Client: The target is probable endopeptidase p60 from Clavibacter sp., possibly just one domain: MAFAKKQVLARKPYVWGDEGPNTFDCSGLVYAAYRSAGLGWPNWDRLNSSLYFSYTKHVPLSQLEPGDLLFYSYKGTVNTIHHISIYAGNGMMWEANSKDKGLLFSNIYSVKGLMPYGGRV

The starting antibody Fv, numbered sequentially along each chain, is: VH: EVQLVQSGAEVKKPGDSLKISCKGSGYTFTDYWIGWVRQKPGKGLEWMGIIRPSDSKTRYSPSSLGQVSISVDKSISTAYLQWSSLKASDTAMYYCARLMLLDDYSDSNYYYDYWGQGTLVTVSS VL: QSVLTQPPSVSAAPGQKVTISCSGSNSILDLFQVSWYQQLPETAPKLLIYEDDERASGIPDRFSGSKSGTSATLGITGLQTGDEADYYCGTPDNKVTGYVFGTGTKVTVL

Folding the sequences together gives this model.
């Protein structure tokens, strides 16, 4: 959580394929945030959004806690997941959005296709 | 029109060094990652690794890591695959290919949309 | 490391239909969209299908892709002698930018 906030406040850019320290994509920010906190499973690897969905415990949106992962898909299926973020509480998230928008603190419904379950590491 | 043009066939001996090339044209070279794919005689396609031309960020398959070097000279829109010491088992056709990201945002879906014609490397004693 | 398995060969007479299966280890086909590549004899691979079922530009509609459960399928209807080639499925793999190709299927036109 603190790591993701720091990168957003520093206005770090979005670059596809990156996981820090200076540029991030959506899943790269998740990777770096959990690694910086010493969280995640042993040998926490740089995964993409679909793999993070597969390897996390799925929780309903009503039971989200800060630090849980949010997933966005085009068709409601795992193989159409296009975005991942970190829930910040109070309906807000930390995200590496896009080349044009960069890293943001945003409302969880501001990205299209929010899946009905989040992921708990 | 997008083209990837590779260097010509090579006949080498074990222990020789070799650097083969892949020149991209018809698009902005630094906007797309370039992958390398090996095909040993009579075998299937094997992904070797990939490079981002803008800053030379690379990733390798486990079998290629430490065995070959991928590099780029973006000033001439050219990617390279390089061996310091060839082995007979390096005999193969080598393809470069351009990585396509369908929607610019998804980190889960990509594919190779354009391929070079291949470079045959023969290593024999 | 993920594996995509295909039958080694399939064959049919001209005008017939063939299907080529692609199955993956570790549920890889549930996680990623599949692409299909054609390699004509002595040529480089060419993209046929991406996003499970989208044809690449210039690919005739007798080539089709589908995915059901843990298996993906390339279909070729109206088989022609020019379709005699090797066909590979492909997907992203465990790490971002990582990729894996299927074991390959030789299509023979009888």
């Amino acid at each position: 959580m603190a790591f993701a906030k720091k990168q957003v406040l520093a206005r770090k850019p979005y670059v596809w394929g990156d996981e820090g320290p200076n540029t991030f994509d959506c899943s790269g920010l998740v990777y770096a945030a959990y690694r910086s906190a010493g969280l995640g499973w042993p040998n926490w690897d740089r995964l993409n959004s679909s793999l993070y969905f597969s390897y996390t415990k799925h929780v309903p949106l009503s039971q989200l806690e800060p630090g849980d992962l949010l997933f966005y898909s085009y068709k409601g299926t795992v193989n159409t997941i296009h975005h991942i973020s970190i829930y910040a509480g109070n309906g807000m998230m930390w995200e590496a959005n896009s080349k044009d928008k960069g890293l943001l603190f945003s409302n969880i419904y501001s990205v299209k296709g929010l899946m009905p379950y989040g992921g708990r590491v | 029109e997008v083209q990837l043009v590779q260097s010509g066939a090579e006949v080498k001996k074990p222990g020789d060094s070799l650097k083969i090339s892949c020149k991209g044209s018809g698009y902005t070279f630094t906007d797309y990652w370039i992958g390398w794919v090996r095909q040993k005689p009579g075998k299937g396609l094997e992904w070797m690794g990939i490079i981002r031309p803008s800053d030379s960020k690379t990733r390798y398959s486990p079998s290629s890591l430490g065995q070959v070097s991928i590099s780029v000279d973006k000033s001439i829109s050219t990617a390279y695959l390089q061996w310091s010491s060839l082995k007979a088992s390096d005999t193969a056709m080598y393809y470069c290919a351009r990585l396509m990201l369908l929607d610019d945002y998804s980190d889960s879906n990509y594919y190779y949309d354009y391929w070079g014609q291949g470079t045959l490397v023969t290593v024999s004693s | 490391q993920s594996v995509l398995t295909q039958p080694p060969s399939v064959s049919a007479a001209p005008g017939q239909k063939v299907t080529i299966s692609c199955s993956g280890s570790n549920s890889i086909l549930d996680l990623f969209q599949v692409s299909w590549y054609q390699q004509l004899p002595e040529t480089a691979p060419k993209l046929l299908i991406y996003e499970d079922d989208e044809r690449a530009s210039g690919i005739p509609d007798r080539f089709s892709g589908s995915k059901s459960g843990t298996s993906a399928t390339l279909g070729i209807t109206g088989l022609q002698t020019g379709d005699e080639a090797d066909y590979y499925c492909g997907t992203p793999d465990n790490k971002v930018t990582g990729y894996v190709f299927g074991t390959g299927t030789k299509v023979t036109v009888l």

Consultant: None of these binders has been made or tested, so all structures and binding effects are predictions.

Client: Is the VH Y110F variant predicted to be the better binder here?

Consultant: No, it is predicted worse. VH Y110, in CDR-H3, rests against target W16, and the variant has no reliable pose. Phenylalanine lacks only the hydroxyl, so that group may matter, although the contacts don't show why. The start remains the running best.

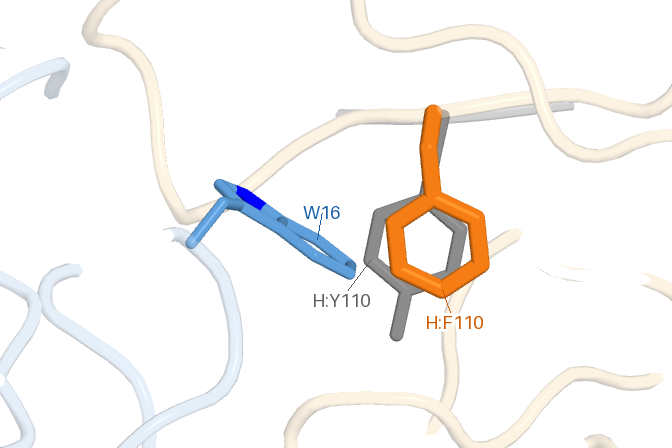
VH Y110F beside target W16, with the old side chain gray, the new one orange and the target blue. Only one of the repeated predictions is pictured each time, with dashes for its possible hydrogen bonds; some don't hold up in repeat predictions, and the text doesn't count them.

Client: Assume VH L101Y + VH N109D + VL L29F were introduced. Is binding predicted to drop?

Consultant: Yes, it is predicted to drop sharply. In CDR-H3, VH L101 lies against target W16 and VH N109 hydrogen-bonds to the backbone of target N79, which VL L29 in CDR-L1 grazes. The variant cannot be placed with confidence. Added bulk or charge could be responsible, but no mutation is isolated.

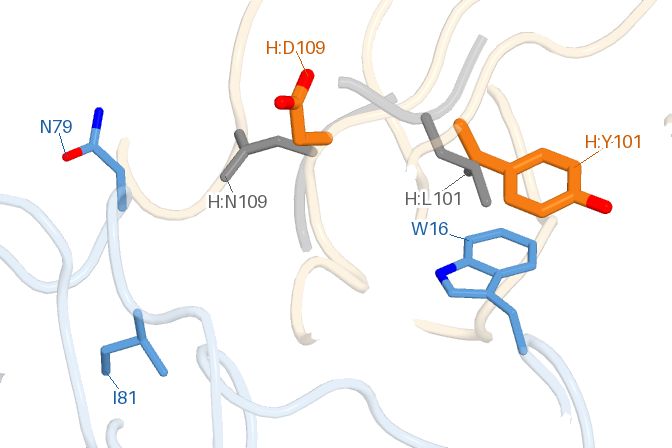
VH L101Y + VH N109D with target W16, N79 and I81.

Client: Should I prioritize VH Y105G + VL F32H when choosing which binders to make?

Consultant: There is no particular reason to; predicted binding is about the same. VH Y105 in CDR-H3 only brushes the target, while glycine makes a backbone hydrogen bond to target W16. VL F32 in CDR-L1 leans on target N48 and L51; histidine hydrogen-bonds to the former and still leans on the latter. Nearby, VH S108 gains contacts and VH D107 loses its backbone bond to target N48. Gains and losses may cancel, and neither mutation is kept.

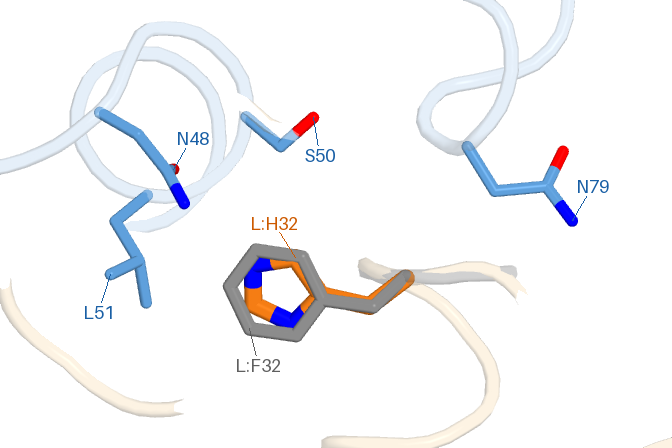
VL F32H with target N48, S50, L51 and N79.

Client: Is VL V96I predicted to bind better?

Consultant: No, it is predicted comparable. VL V96 in CDR-L3 sits against target W16, R46 and N48, and isoleucine keeps all but N48. The slightly larger side chain seems tolerated without adding anything, so valine stays.

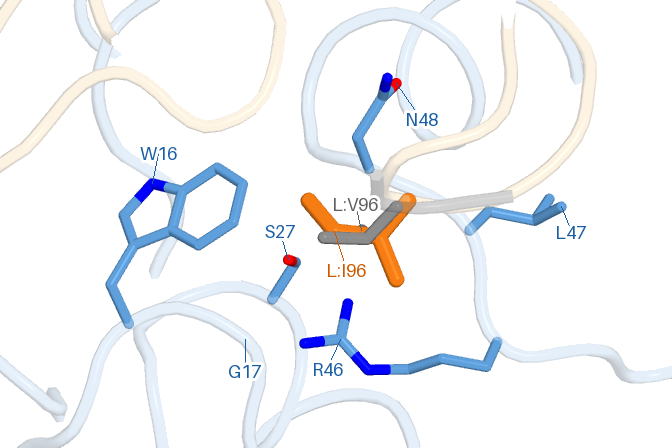
VL V96I with target W16, G17, R46 and N48.

Client: Suppose VH Y110M goes in. Does predicted binding fall?

Consultant: Yes, it is predicted to fall a long way. The tyrosine ring against target W16 gives way to a flexible chain, and no dependable pose emerges. Since phenylalanine also fares worse, the position seems to favor both ring and hydroxyl.

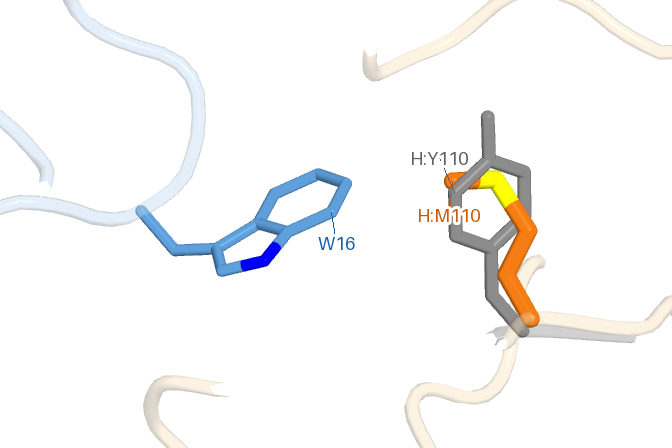
VH Y110M beside target W16.

Client: Does VH Y110F + VL L31G deserve priority?

Consultant: No, deprioritize it; predicted binding falls steeply, and the pose is uncertain. Besides altering VH Y110 beside target W16, this step changes VL L31 in CDR-L1, whose backbone hydrogen-bonds to target S50. Glycine could still make that bond, but may loosen the loop and compound the cost of VH Y110F.

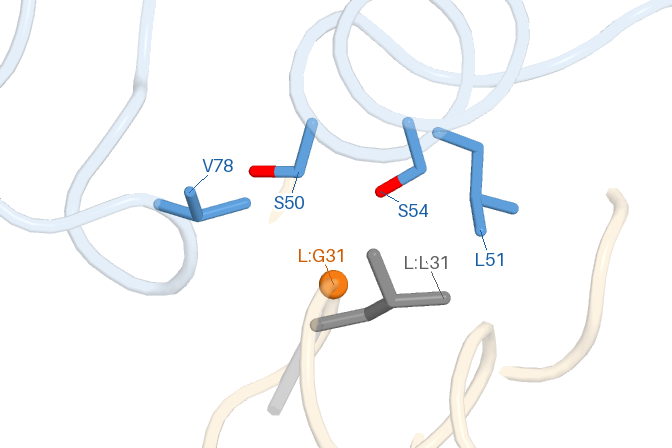
VL L31G with target S50, L51, S54 and V78.

Client: Is VH W33Q + VH D103N + VL V96I expected to be the better binder?

Consultant: No, it is predicted far worse, with no trustworthy pose. VH W33 in CDR-H1 presses on target W16, and VH D103 in CDR-H3 hydrogen-bonds to target Y74. VL V96I alone is neutral, which points toward the lost ring, the lost charge or both.

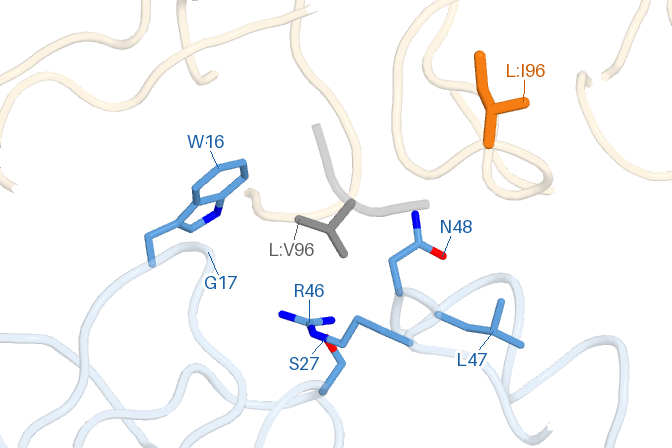
VL V96I, overlaid on the running best's pose, with target W16, R46 and N48.

Client: If VH R52P is introduced, is binding predicted to drop?

Consultant: Yes, a large drop is predicted. VH R52 in CDR-H2 forms a salt bridge with target D18 and a hydrogen bond to the backbone of target W16. The variant finds no convincing pose. Proline's side chain can supply neither interaction, and it may also distort the loop.

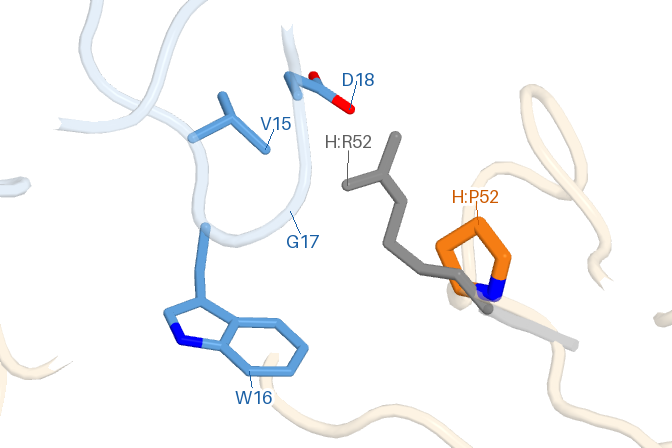
VH R52P with target V15, W16, G17 and D18.

Client: Should I prioritize VH Y105N + VH S108N + VL L31A?

Consultant: Yes, prioritize it; predicted binding rises. Where tyrosine only skims the surface, VH N105 fits against target S98, hydrogen-bonds to the backbone of target K99 and bonds through its own backbone to target Y14. VH S108 bonds only to target S50, whereas asparagine also reaches target N48 and the backbone of target I81. VL A31 keeps the backbone bond to target S50.

Meanwhile, VH D107 loses its backbone bond to target N48, but meets target C26 and escapes the like charge of target D25. Compact amides appear to suit this polar patch, though no single mutation can be credited. This becomes the running best.

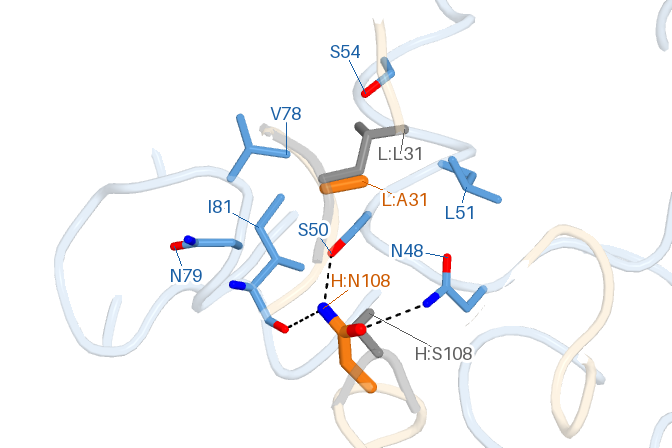
VH S108N + VL L31A with target N48, S50, L51 and I81.

Client: Is adding VH N108R + VL D30N + VL N94I predicted to give a better binder?

Consultant: No, it is predicted much worse, and its placement is unresolved. Arginine may be too long to reproduce the bonds from VH N108 to target N48, S50 and I81. However, VL D30 in CDR-L1 pairs backbone to backbone with target N79, and VL N94 in CDR-L3 lightly touches the target around R46, so the cause stays open.

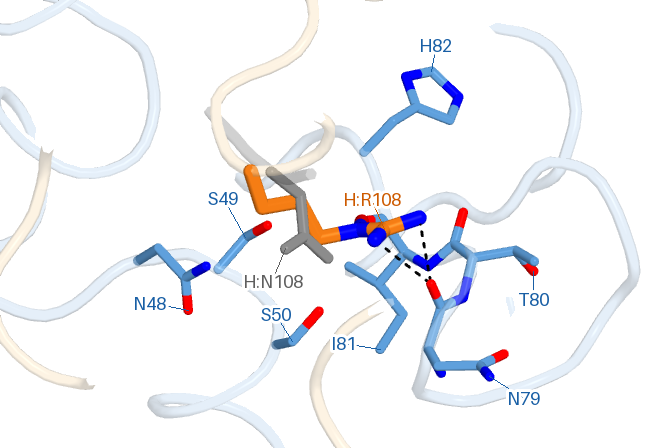
VH N108R with target N48, S50, I81 and H82.

Client: Assume VH S106L + VH D107I + VL D30H instead. Is binding expected to drop?

Consultant: Yes, it is expected to drop heavily. In CDR-H3, VH S106 hydrogen-bonds with target W16 and H82, and VH D107 with target S27 and S49. VL D30 has its backbone bond to target N79. The variant has no reliable pose. Greasy side chains plausibly disrupt the polar network, though the histidine could contribute.

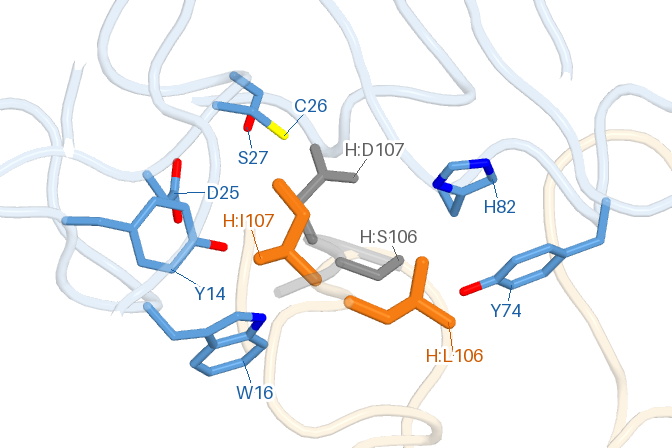
VH S106L + VH D107I with target W16, C26, S27 and H82.

Client: Should VH K57R + VH L101E + VL S27R be high on my list?

Consultant: No, move it down; predicted binding is far weaker, with no settled pose. VH K57 in CDR-H2 forms salt bridges with target D18 and E19, VH L101 contacts target W16, and VL S27 in CDR-L1 has no lasting contact. Arginine preserves the lysine's charge, so glutamate beside the target's tryptophan is a natural suspect, but an unproven one.

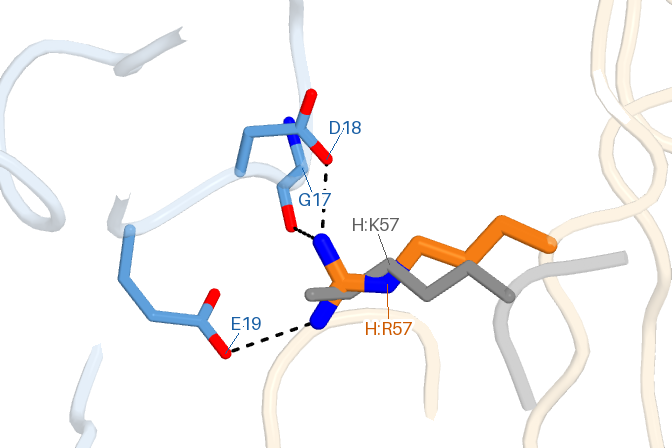
VH K57R with target G17, D18 and E19.

Client: Is the VL D30N + VL V96F variant predicted to bind better?

Consultant: Yes, it is predicted better. VL N30 retains the backbone pairing with target N79. VL F96 keeps valine's contacts with target W16, R46 and N48 and extends to target G17. A ring may fill this spot better than valine or isoleucine, although the removed charge could also help. Both mutations join the running best.

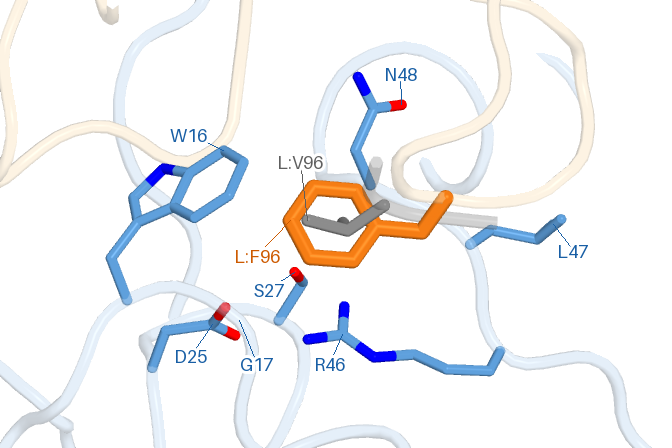
VL V96F with target W16, G17, R46 and N48.

Client: Suppose VH D104P is added. Is binding predicted to drop?

Consultant: No, it is predicted to rise. VH D104 in CDR-H3 has a backbone hydrogen bond to target Y14, while proline merely grazes target Y14 and W16. Elsewhere, VL K95 gains a salt bridge with target D45, and VH D107 recovers its backbone bond to target N48, which VH N108 and VL F96 let go. The local contacts don't explain the gain; proline may stiffen the loop in a useful shape. It is carried forward.

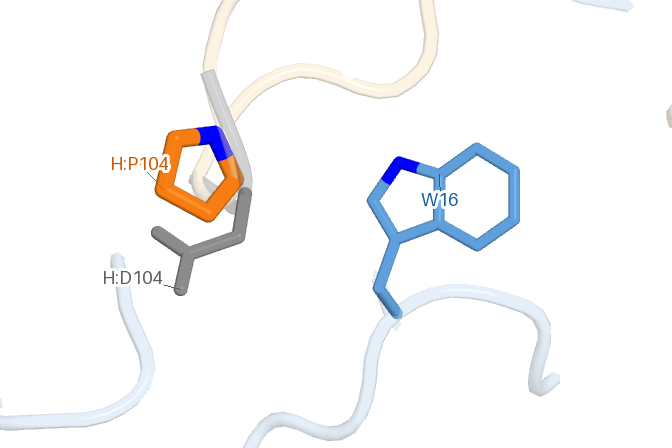
VH D104P beside target W16.

Client: Should I prioritize VH R52N + VH N105S + VL N30A?

Consultant: No, deprioritize it; predicted binding falls greatly. VH N52 loses arginine's hold on target W16 and D18. VH S105 keeps target Y14 and S98 but loses K99, and VL A30 keeps its backbone bond to target N79 but no longer rests on target V78. VH D55 also ends up near the like-charged target D18. Given the VH R52P result, losing arginine probably matters, though this step doesn't isolate it.

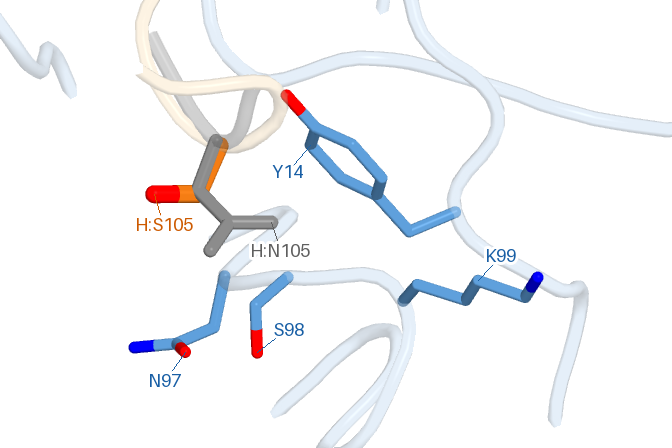
VH N105S with target Y14, N97, S98 and K99.

Client: Which design is best overall?

Consultant: The one carrying VH D104P + VH Y105N + VH S108N + VL D30N + VL L31A + VL V96F. It is predicted to bind far better than the start, with moderate confidence in the modelled interface. Its sequence is: VH: EVQLVQSGAEVKKPGDSLKISCKGSGYTFTDYWIGWVRQKPGKGLEWMGIIRPSDSKTRYSPSSLGQVSISVDKSISTAYLQWSSLKASDTAMYYCARLMLLDPNSDNNYYYDYWGQGTLVTVSS VL: QSVLTQPPSVSAAPGQKVTISCSGSNSILNAFQVSWYQQLPETAPKLLIYEDDERASGIPDRFSGSKSGTSATLGITGLQTGDEADYYCGTPDNKFTGYVFGTGTKVTVL

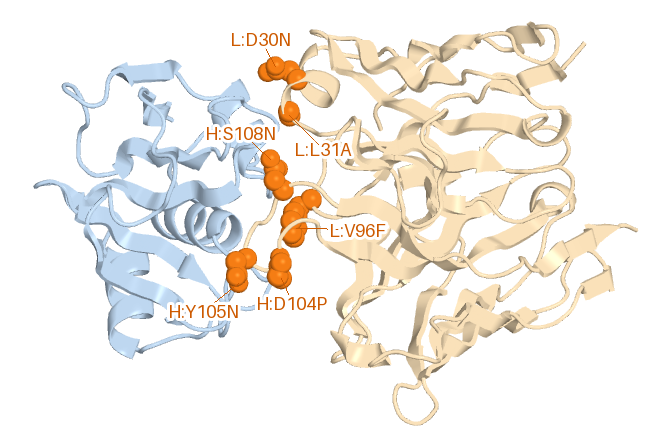
The whole final complex, with the target pale blue, the binder pale orange and the side chains that differ from the start as orange spheres.

Client: What does this target want from a binder?

Consultant: The predictions favor surrounding target W16 with aromatic and aliphatic side chains: VH W33, L99, L101 and Y110, along with VL F96. They favor positive charges at VH R52, K57 and R59, facing target D18 and E19. In CDR-H3, they prefer proline at VH 104, followed by compact hydrogen-bonding residues at VH 105 to 109. In CDR-L1, VL N30 and A31 hold target N79 and S50 through their backbones.

The clearest things to avoid are proline at VH 52 and phenylalanine or methionine at VH 110. Less certainly, because those mutations come in groups, the predictions disfavor polar replacements at VH 33 and 101, bulky or greasy residues at VH 106 to 108, and glycine at VL 31.